# Tuning a minibinder against a Treponema Gp15 protein

The target is a bacteriophage Gp15 protein from Treponema, or possibly one domain of it. Its site comprises acidic loops and a helix near the C-terminus that carries both acidic and hydrophobic side chains.

Target sequence: MIDLTKAKLPEAIEVSGAFYRIHTDFRYFIRLGQVLSEKGTKPIDCDFMFIQELPPDKIAGIKALVAFMNPPHILPRKSKREDSGAPVLDYTIDADLIYAAFMQQYHINLSTEPLHWHQFSALLAGLRDTKLNDVIGFRLWENTSGKKDEYTRAMQQLHDAWEIEVKDDEEDAALAEFEAKLNGLQKKKKGKR

Starting binder, with 83 residues and three helices: GNKIYGGIDFNDPRRIFLDFIYENFYEKYVKPNGGRITRYAQYIFDRLIRRVIRILERLPRFHFFIPFVRDFRDAVHEIFRNQ

Predicted structure:
């Protein structure tokens, strides 16, 4: 959460009692998110976030980076019973929509202008009336009524068309096995009737 | 006497499909949560069903089975709404 009582946004993180300068541009944090989501990521893979000195405890450094990446917000209040659903935004898949939204609403060219991660995040959350907002709405849509009419069919089609597919190697392997089992079925004549 | 479609006993793909759903949806995402179907589990189920249907669409021998998968999906969606 941005602190409006301070003249500058934070440029360092505290790791085990010491402060370490980090890259704060949103591009670095998008890359950090990608690195952290990859299978087989090692602590050294996050060293690129530090400008001069590396924290000796790399795990503590990563925890501090993640805390900086995901600062707490007082509002909105979270529902006690709400679980995480499907992903609604991806900085790679939605890059064109995010670029267009920032240009449309703020006249900010994300390909050339530096933005602190907290600035970028606040502006992203403040977007309204953009194609990106529409797409997020399609991804969040659920047929809560159970109706099967023109409206719900159209919304289901939009939901399916815009859904972000998460890579899952175990799921891929299970589906390959499923297909192989189907292909292994032998043609049979009908047995007893 | 089970129904035969293009030389395939309907019960064979039915068993393969139900085992797949049990192993890759129920055991992984429902059973560990005490039988509660979270919003994440609902998302996973929908994704698995779409991917199964995409596989079946590529396999003309099994096009007859797609309606069963759709009916199964609709029945499970009713459970999601009544939970």
């Amino acid at each position: 959460m941005i602190d409006l009582t301070k003249a500058k946004l934070p440029e360092a993180i505290e790791v085990s009692g010491a402060f370490y300068r980090i890259h704060t541009d949103f591009r670095y944090f998008i890359r950090l998110g990608q690195v952290l989501s990859e299978k087989g990521t090692k602590p050294i893979d996050c060293d690129f976030m530090f400008i001069q000195e590396l924290p000796p405890d790399k795990i503590a450094g990563i925890k501090a980076l993640v805390a900086f990446m995901n600062p707490p917000h007082i509002l909105p209040r979270k529902s006690k019973r709400e679980d995480s659903g499907a992903p609604v935004l991806d900085y790679t898949i939605d890059a064109d929509l995010i670029y267009a939204a920032f240009m449309q609403q703020y006249h900010i060219n994300l390909s050339t202008e530096p933005l602190h991660w907290h600035q970028f995040s606040a502006l992203l959350a403040g977007l309204r009336d953009t194609k990106l907002n529409d797409v997020i709405g399609f991804r969040l849509w659920e047929n809560t009524s159970g109706k099967k009419d023109e409206y719900t069919r159209a919304m289901q089609q939009l939901h399916d068309a815009w859904e972000i597919e998460v890579k899952d190697d175990e799921e891929d392997a299970a589906l390959a096995e499923f297909e192989a089992k189907l292909n292994g079925l032998q043609k049979k004549k009908k047995g007893k009737r | 006497g089970n129904k035969i479609y293009g030389g395939i006993d309907f019960n064979d793909p039915r068993r393969i499909f139900l085992d797949f759903i049990y192993e890759n949806f129920y055991e992984k995402y429902v059973k560990p949560n005490g039988g509660r179907i979270t919003r994440y589990a609902q998302y996973i189920f929908d994704r698995l069903i779409r991917r199964v249907i995409r596989i079946l669409e590529r396999l003309p021998r099994f096009h007859f089975f797609i309606p069963f998968v759709r009916d199964f999906r609709d029945a499970v969606h009713e459970i999601f709404r009544n939970q």

All structures and changes in binding described here are predictions, not measurements.

Initially, the binder's first helix lies against target F178 and its hydrophobic neighbours, its second offers arginines to the target's acids, and its third reaches target K148, L182 and L185. Each variant makes swaps in the baseline, the best binder so far, and is compared with it.

## 1. F17D

Binder F17, in helix 1, rests against target F178. Under F17D, the interface is predicted to become neither stronger nor weaker, and the baseline stays.

The aspartate only grazes F178. Binder D12 and I16 lose contact with target L185, while binder L59 meets target L182. Either the ring contributes little or such shifts compensate.

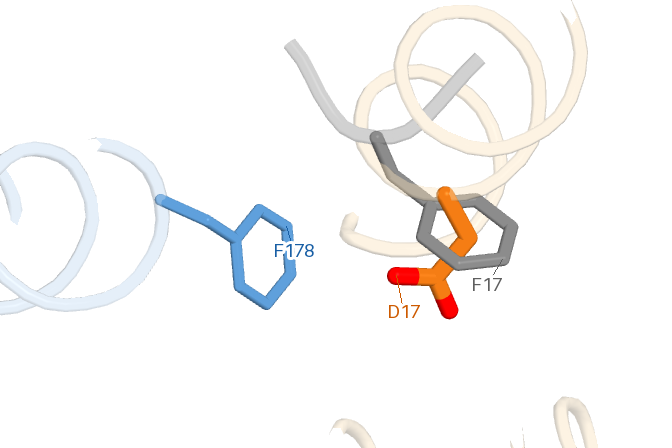
F17D beside target F178, with the old side chain gray, the new one orange and the target residue blue. In every panel, a dashed line is a polar contact in that particular model; the text goes by what most predictions agree on, which may be fewer bonds.

## 2. F62T

In helix 3, binder F62 contacts target L182 and L185. The modelled interaction of the F62T variant keeps about the strength of the baseline, so F62 remains.

Threonine merely brushes target Q186, but binder P13 and L59 now reach the leucines, possibly covering for the missing ring.

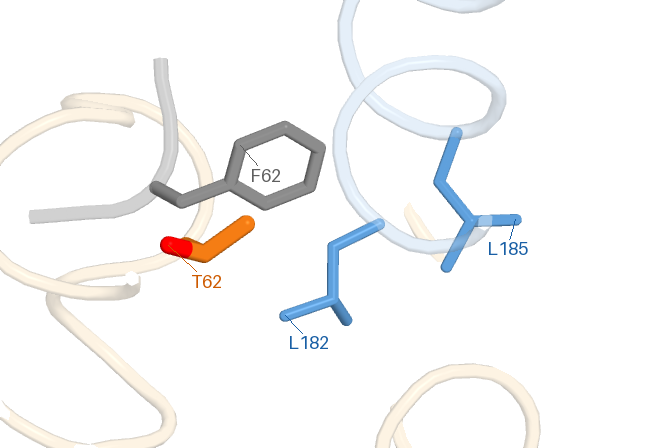
F62T with target L182 and L185.

## 3. I16W/F17L

Binder I16, in helix 1, lies across target F178, K181, L182 and L185, and binder F17 shares F178. For I16W/F17L, predicted binding is preserved, and neither swap is kept.

Tryptophan retains the isoleucine's partners, while leucine scarcely reaches F178. The extra bulk appears to find nothing new to grip.

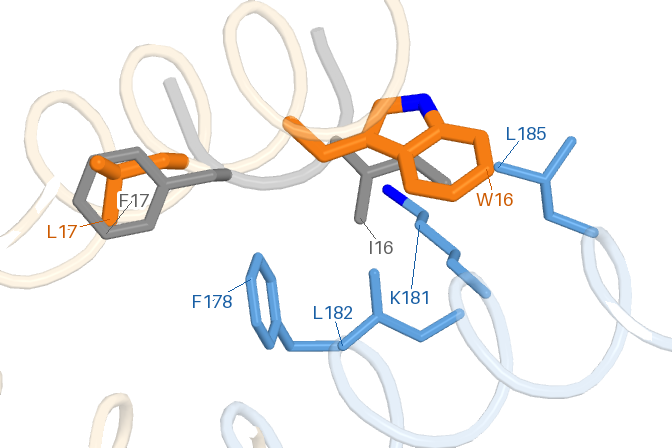
I16W/F17L with target F178, K181, L182 and L185.

## 4. I4D/I16A

Binder loop residue I4 has no lasting target contact, whereas I16 covers the patch around target F178. The I4D/I16A binder is a comparable predicted hit to the baseline, which stands.

D4 also has no partner. Alanine still touches target F178 and K181 but misses the leucines. Binder L59 meeting target L182, and binder R50 pairing with target D160, may offset that loss.

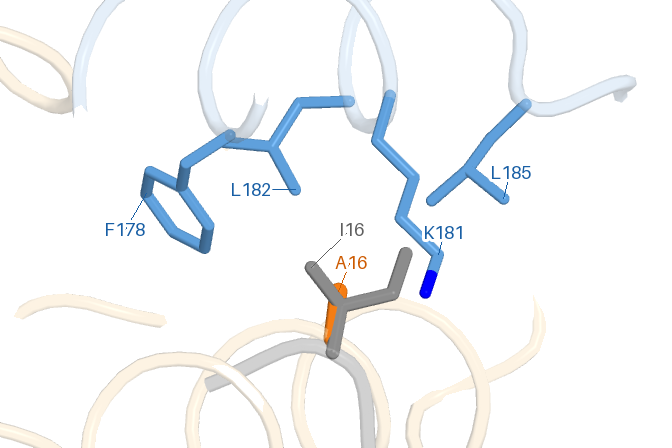
I16A with target F178, K181, L182 and L185.

## 5. N2L

Binder N2, in the N-terminal loop, makes no persistent contact with the target. After N2L, the computed affinity is about the same, and the swap is dropped.

Leucine finds no partner either, probably because it lies too far from the target.

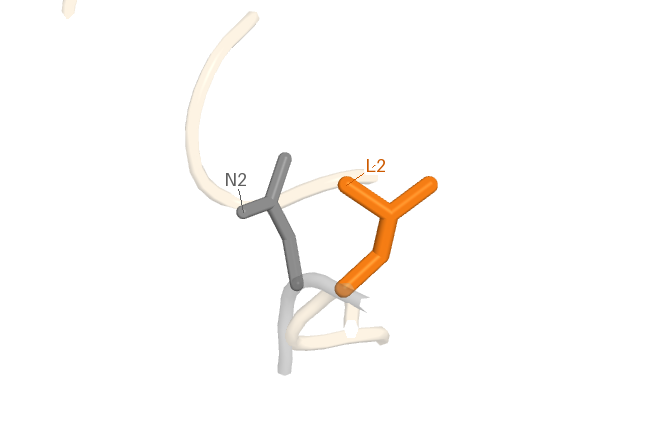
N2L, with no target residue close enough to draw.

## 6. R39K/F80R

Binder R39, in helix 2, forms a salt bridge with target E142, while F80 in helix 3 has no steady partner. Under R39K/F80R, the interface is predicted to become stronger, making this the new baseline.

R80 takes over the bridge to E142. K39 lies against target D83 and G85, with a backbone hydrogen bond to D83, and binder R50 gains a bridge to target E165. Engaging both target loops plausibly helps, although neither swap can be credited alone.

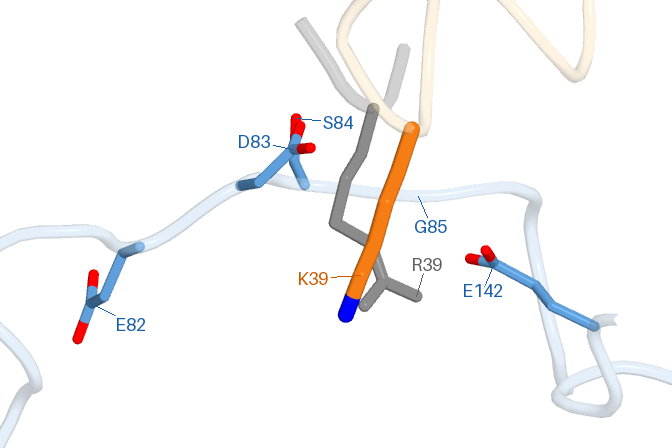
R39K with target E82, D83, S84, G85 and E142.

## 7. K3S/G7D

In the binder's N-terminal loop, K3 has no regular contact, and G7 makes a backbone-to-backbone hydrogen bond with target K188. The K3S/G7D variant roughly keeps the baseline's predicted strength and is set aside.

S3 remains unengaged, and D7 loses the bond and only skims target K187. That bond therefore seems dispensable.

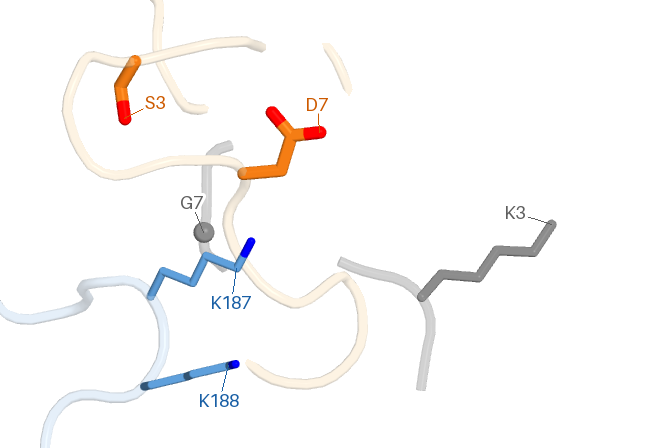
K3S/G7D with target K187 and K188.

## 8. Y43I/R81H

Binder Y43, in helix 2, touches target A86, P87 and E163 and hydrogen-bonds to the backbone of target I164. Binder R81, in helix 3, meets target T144 and G146. For Y43I/R81H, predicted binding is diminished, so the baseline holds.

Isoleucine contacts only target S84, histidine hardly reaches its loop, and binder R50 loses its bridge to target E165. Both replacements are shorter, and isoleucine has no hydroxyl for hydrogen bonding, so either could be responsible.

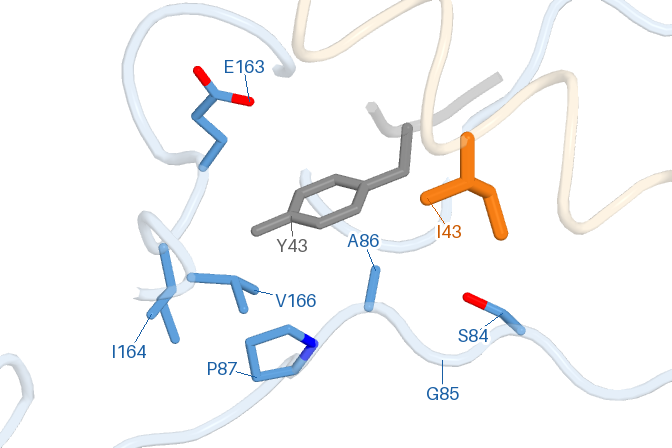
Y43I with target residues including S84, A86, P87, E163 and I164.

## 9. T38S/L59K

These binder positions lie in loops, where T38 grazes target D83 and L59 leans on target L182. The T38S/L59K binder is a comparable hit in the prediction and is not carried forward.

Serine touches target E82, while lysine forms a salt bridge with target E179 and a hydrogen bond with target N183. Polar groups must shed water to pair, so these gains may only balance the lost hydrophobic contact.

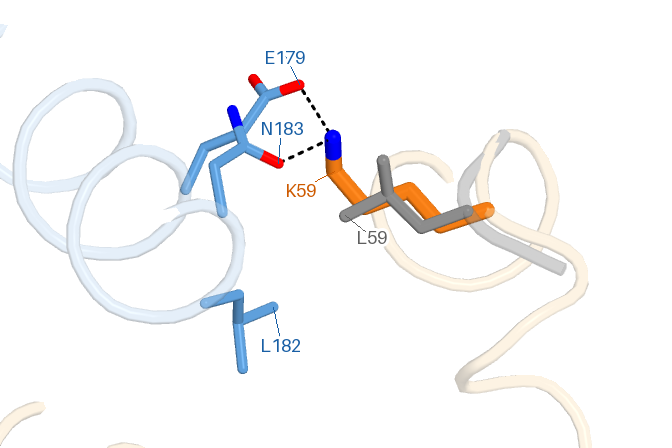
L59K with target E179, L182 and N183.

## 10. I4D/R61Q

Binder I4 now brushes target K188, and binder R61, in helix 3, hydrogen-bonds to the backbone of target L185. After I4D/R61Q, the expected affinity is about the same, leaving the baseline in place.

D4 has no stable contact, Q61 bonds to target Q186, and the backbone of binder G7 bonds to target K189. This looks like an even exchange.

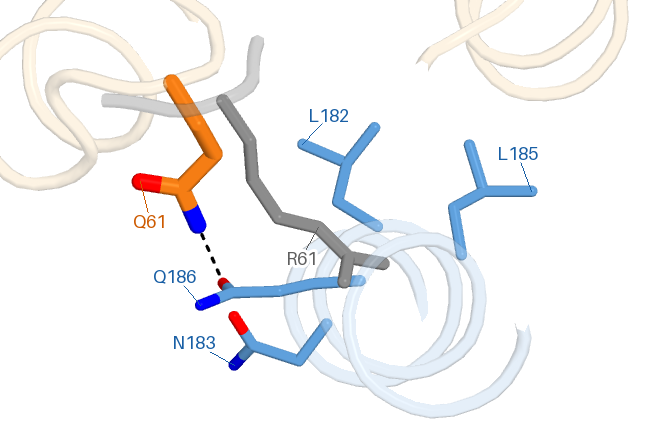
R61Q with target L182, N183, L185 and Q186.

## 11. I55F

Binder I55, in helix 2, sits against target L175, F178 and E179. Under I55F, the modelled interface becomes stronger, and the swap joins the baseline.

Phenylalanine contacts target E179 and L182, further along the helix, where its broad ring may fit better. Elsewhere, binder K39 and Y40 settle against target S84. Binder Y43 lets go of target P87, E163 and I164, so those contacts seem less important than variant 8 might suggest.

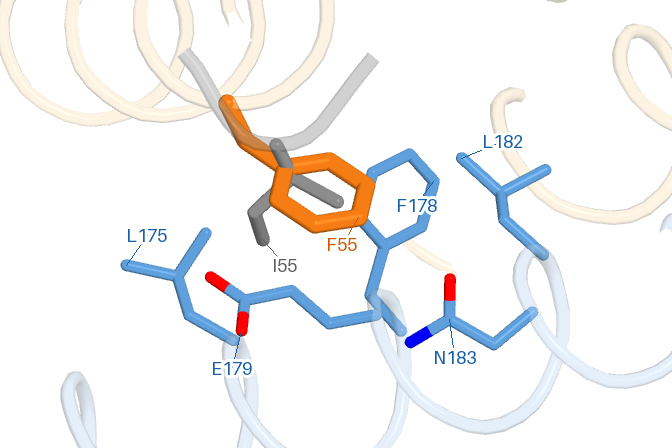
I55F with target L175, F178, E179, L182 and N183.

## 12. Y40R/R61Q

Binder Y40, in helix 2, touches target S84, and binder R61 now rests on target Q186. The Y40R/R61Q variant gains predicted strength over the baseline and replaces it.

Both new residues keep those contacts and add hydrogen bonds, R40 to the backbone of S84 and Q61 to Q186. Arginine's charge may also suit the acidic loop. The neutral result of variant 10 hints that Y40R matters more, but that test involved another baseline and another accompanying swap.

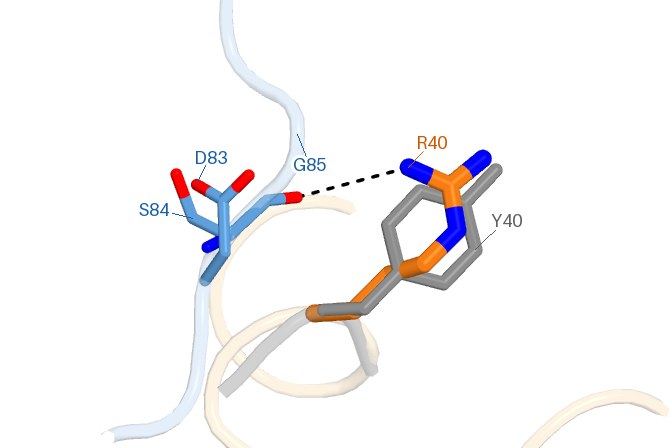
Y40R with target D83, S84 and G85.

## 13. I16E/F55I

Binder I16 still spans target F178, K181, L182 and L185, and binder F55 meets target E179 and L182. For I16E/F55I, computed binding is preserved, and the baseline is unchanged.

Glutamate retains F178 and K181, while isoleucine contacts target L175 and E179. Undoing a helpful swap shows no net cost here, perhaps because binder R58 now bridges to target E179 and binder L59 covers target L182. The two swaps' effects cannot be separated.

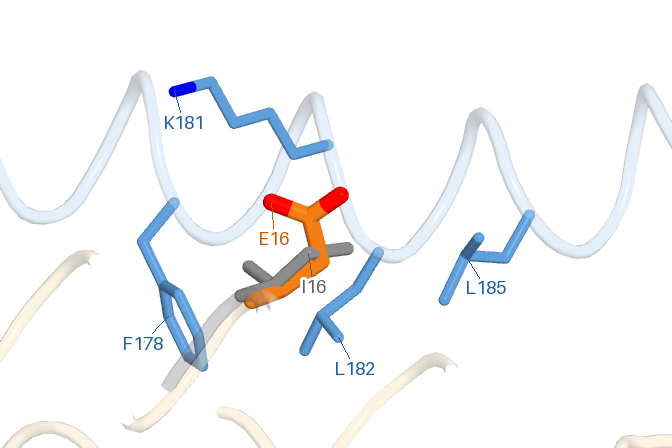
I16E with target F178, K181, L182 and L185.

## 14. F20Q

Binder F20, in helix 1, nestles among target A174, L175 and F178. The F20Q binder is predicted to be a far weaker hit than the baseline and is discarded.

Glutamine leaves this patch and only grazes target K181. Binder I16 also loses target F178 and K181, and new contacts from binder K28 and Y29 to target E170 do not make up the difference. A polar amide probably cannot replace a ring that covers hydrophobic surface and helps seat the helix.

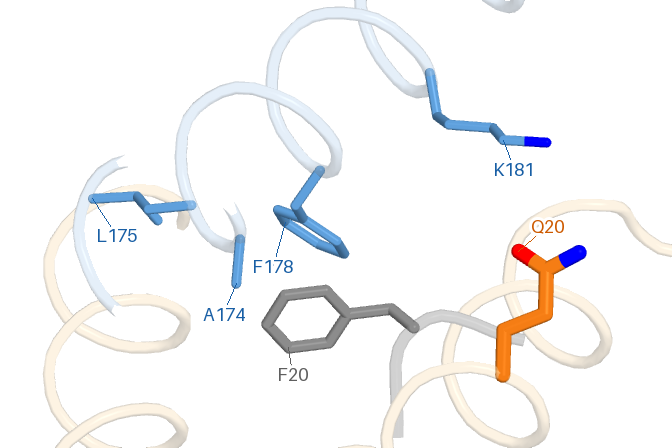
F20Q with target A174, L175, F178 and K181.

## 15. F17W/L59M

Binder F17 contacts target F178, while binder L59 now lightly touches target N183. After F17W/L59M, the predicted affinity is about the same, and neither swap is adopted.

Tryptophan keeps F178, which binder F55 also reaches, and methionine remains peripheral. As with aspartate and leucine, position 17 seems tolerant.

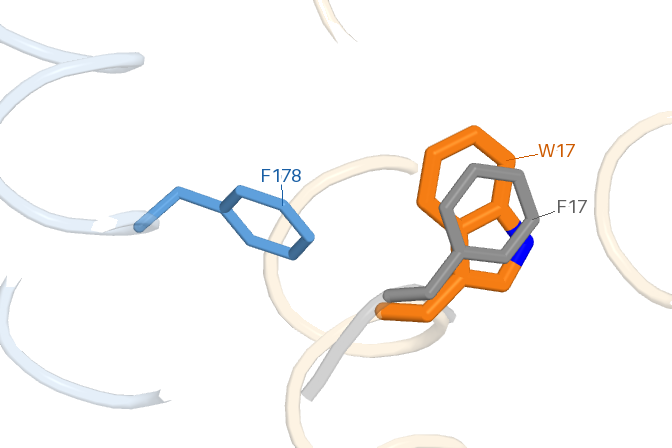
F17W with target F178.

## The resulting design

Variant 12 is the best overall. It carries R39K/Y40R/I55F/R61Q/F80R and is predicted to bind far better than the starting binder, with a confidently modelled interface.

Final sequence: GNKIYGGIDFNDPRRIFLDFIYENFYEKYVKPNGGRITKRAQYIFDRLIRRVIRFLERLPQFHFFIPFVRDFRDAVHEIRRNQ

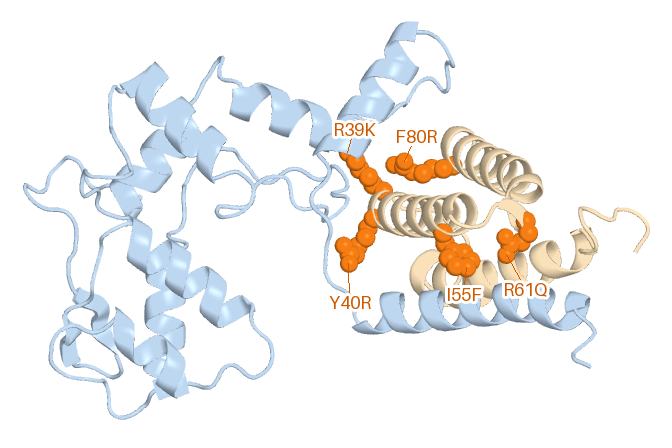
The final complex, with the target pale blue, the binder pale orange and side chains that differ from the start as orange spheres.

## What this target wants from a binder

The predictions favor a hydrophobic face against the target's helix. Binder F20, over target A174, L175 and F178, is the clearest anchor. Phenylalanine is also favored at binder position 55, although isoleucine does comparably alongside E16.

Around that face, they favor positive side chains. Binder R47, R50, R51 and R54 pair with the target's acids from D160 to D172, though none is tested by a swap. Binder K39 with R80, and R40 with Q61, help as pairs, engaging the target's S84 loop, E142 and Q186.

Binder positions 16, 17, 59 and 62 and the N-terminal loop tolerate the swaps tried without net gain. The changes to avoid are a polar residue such as glutamine at binder position 20 and the joint shortening of binder Y43 and R81.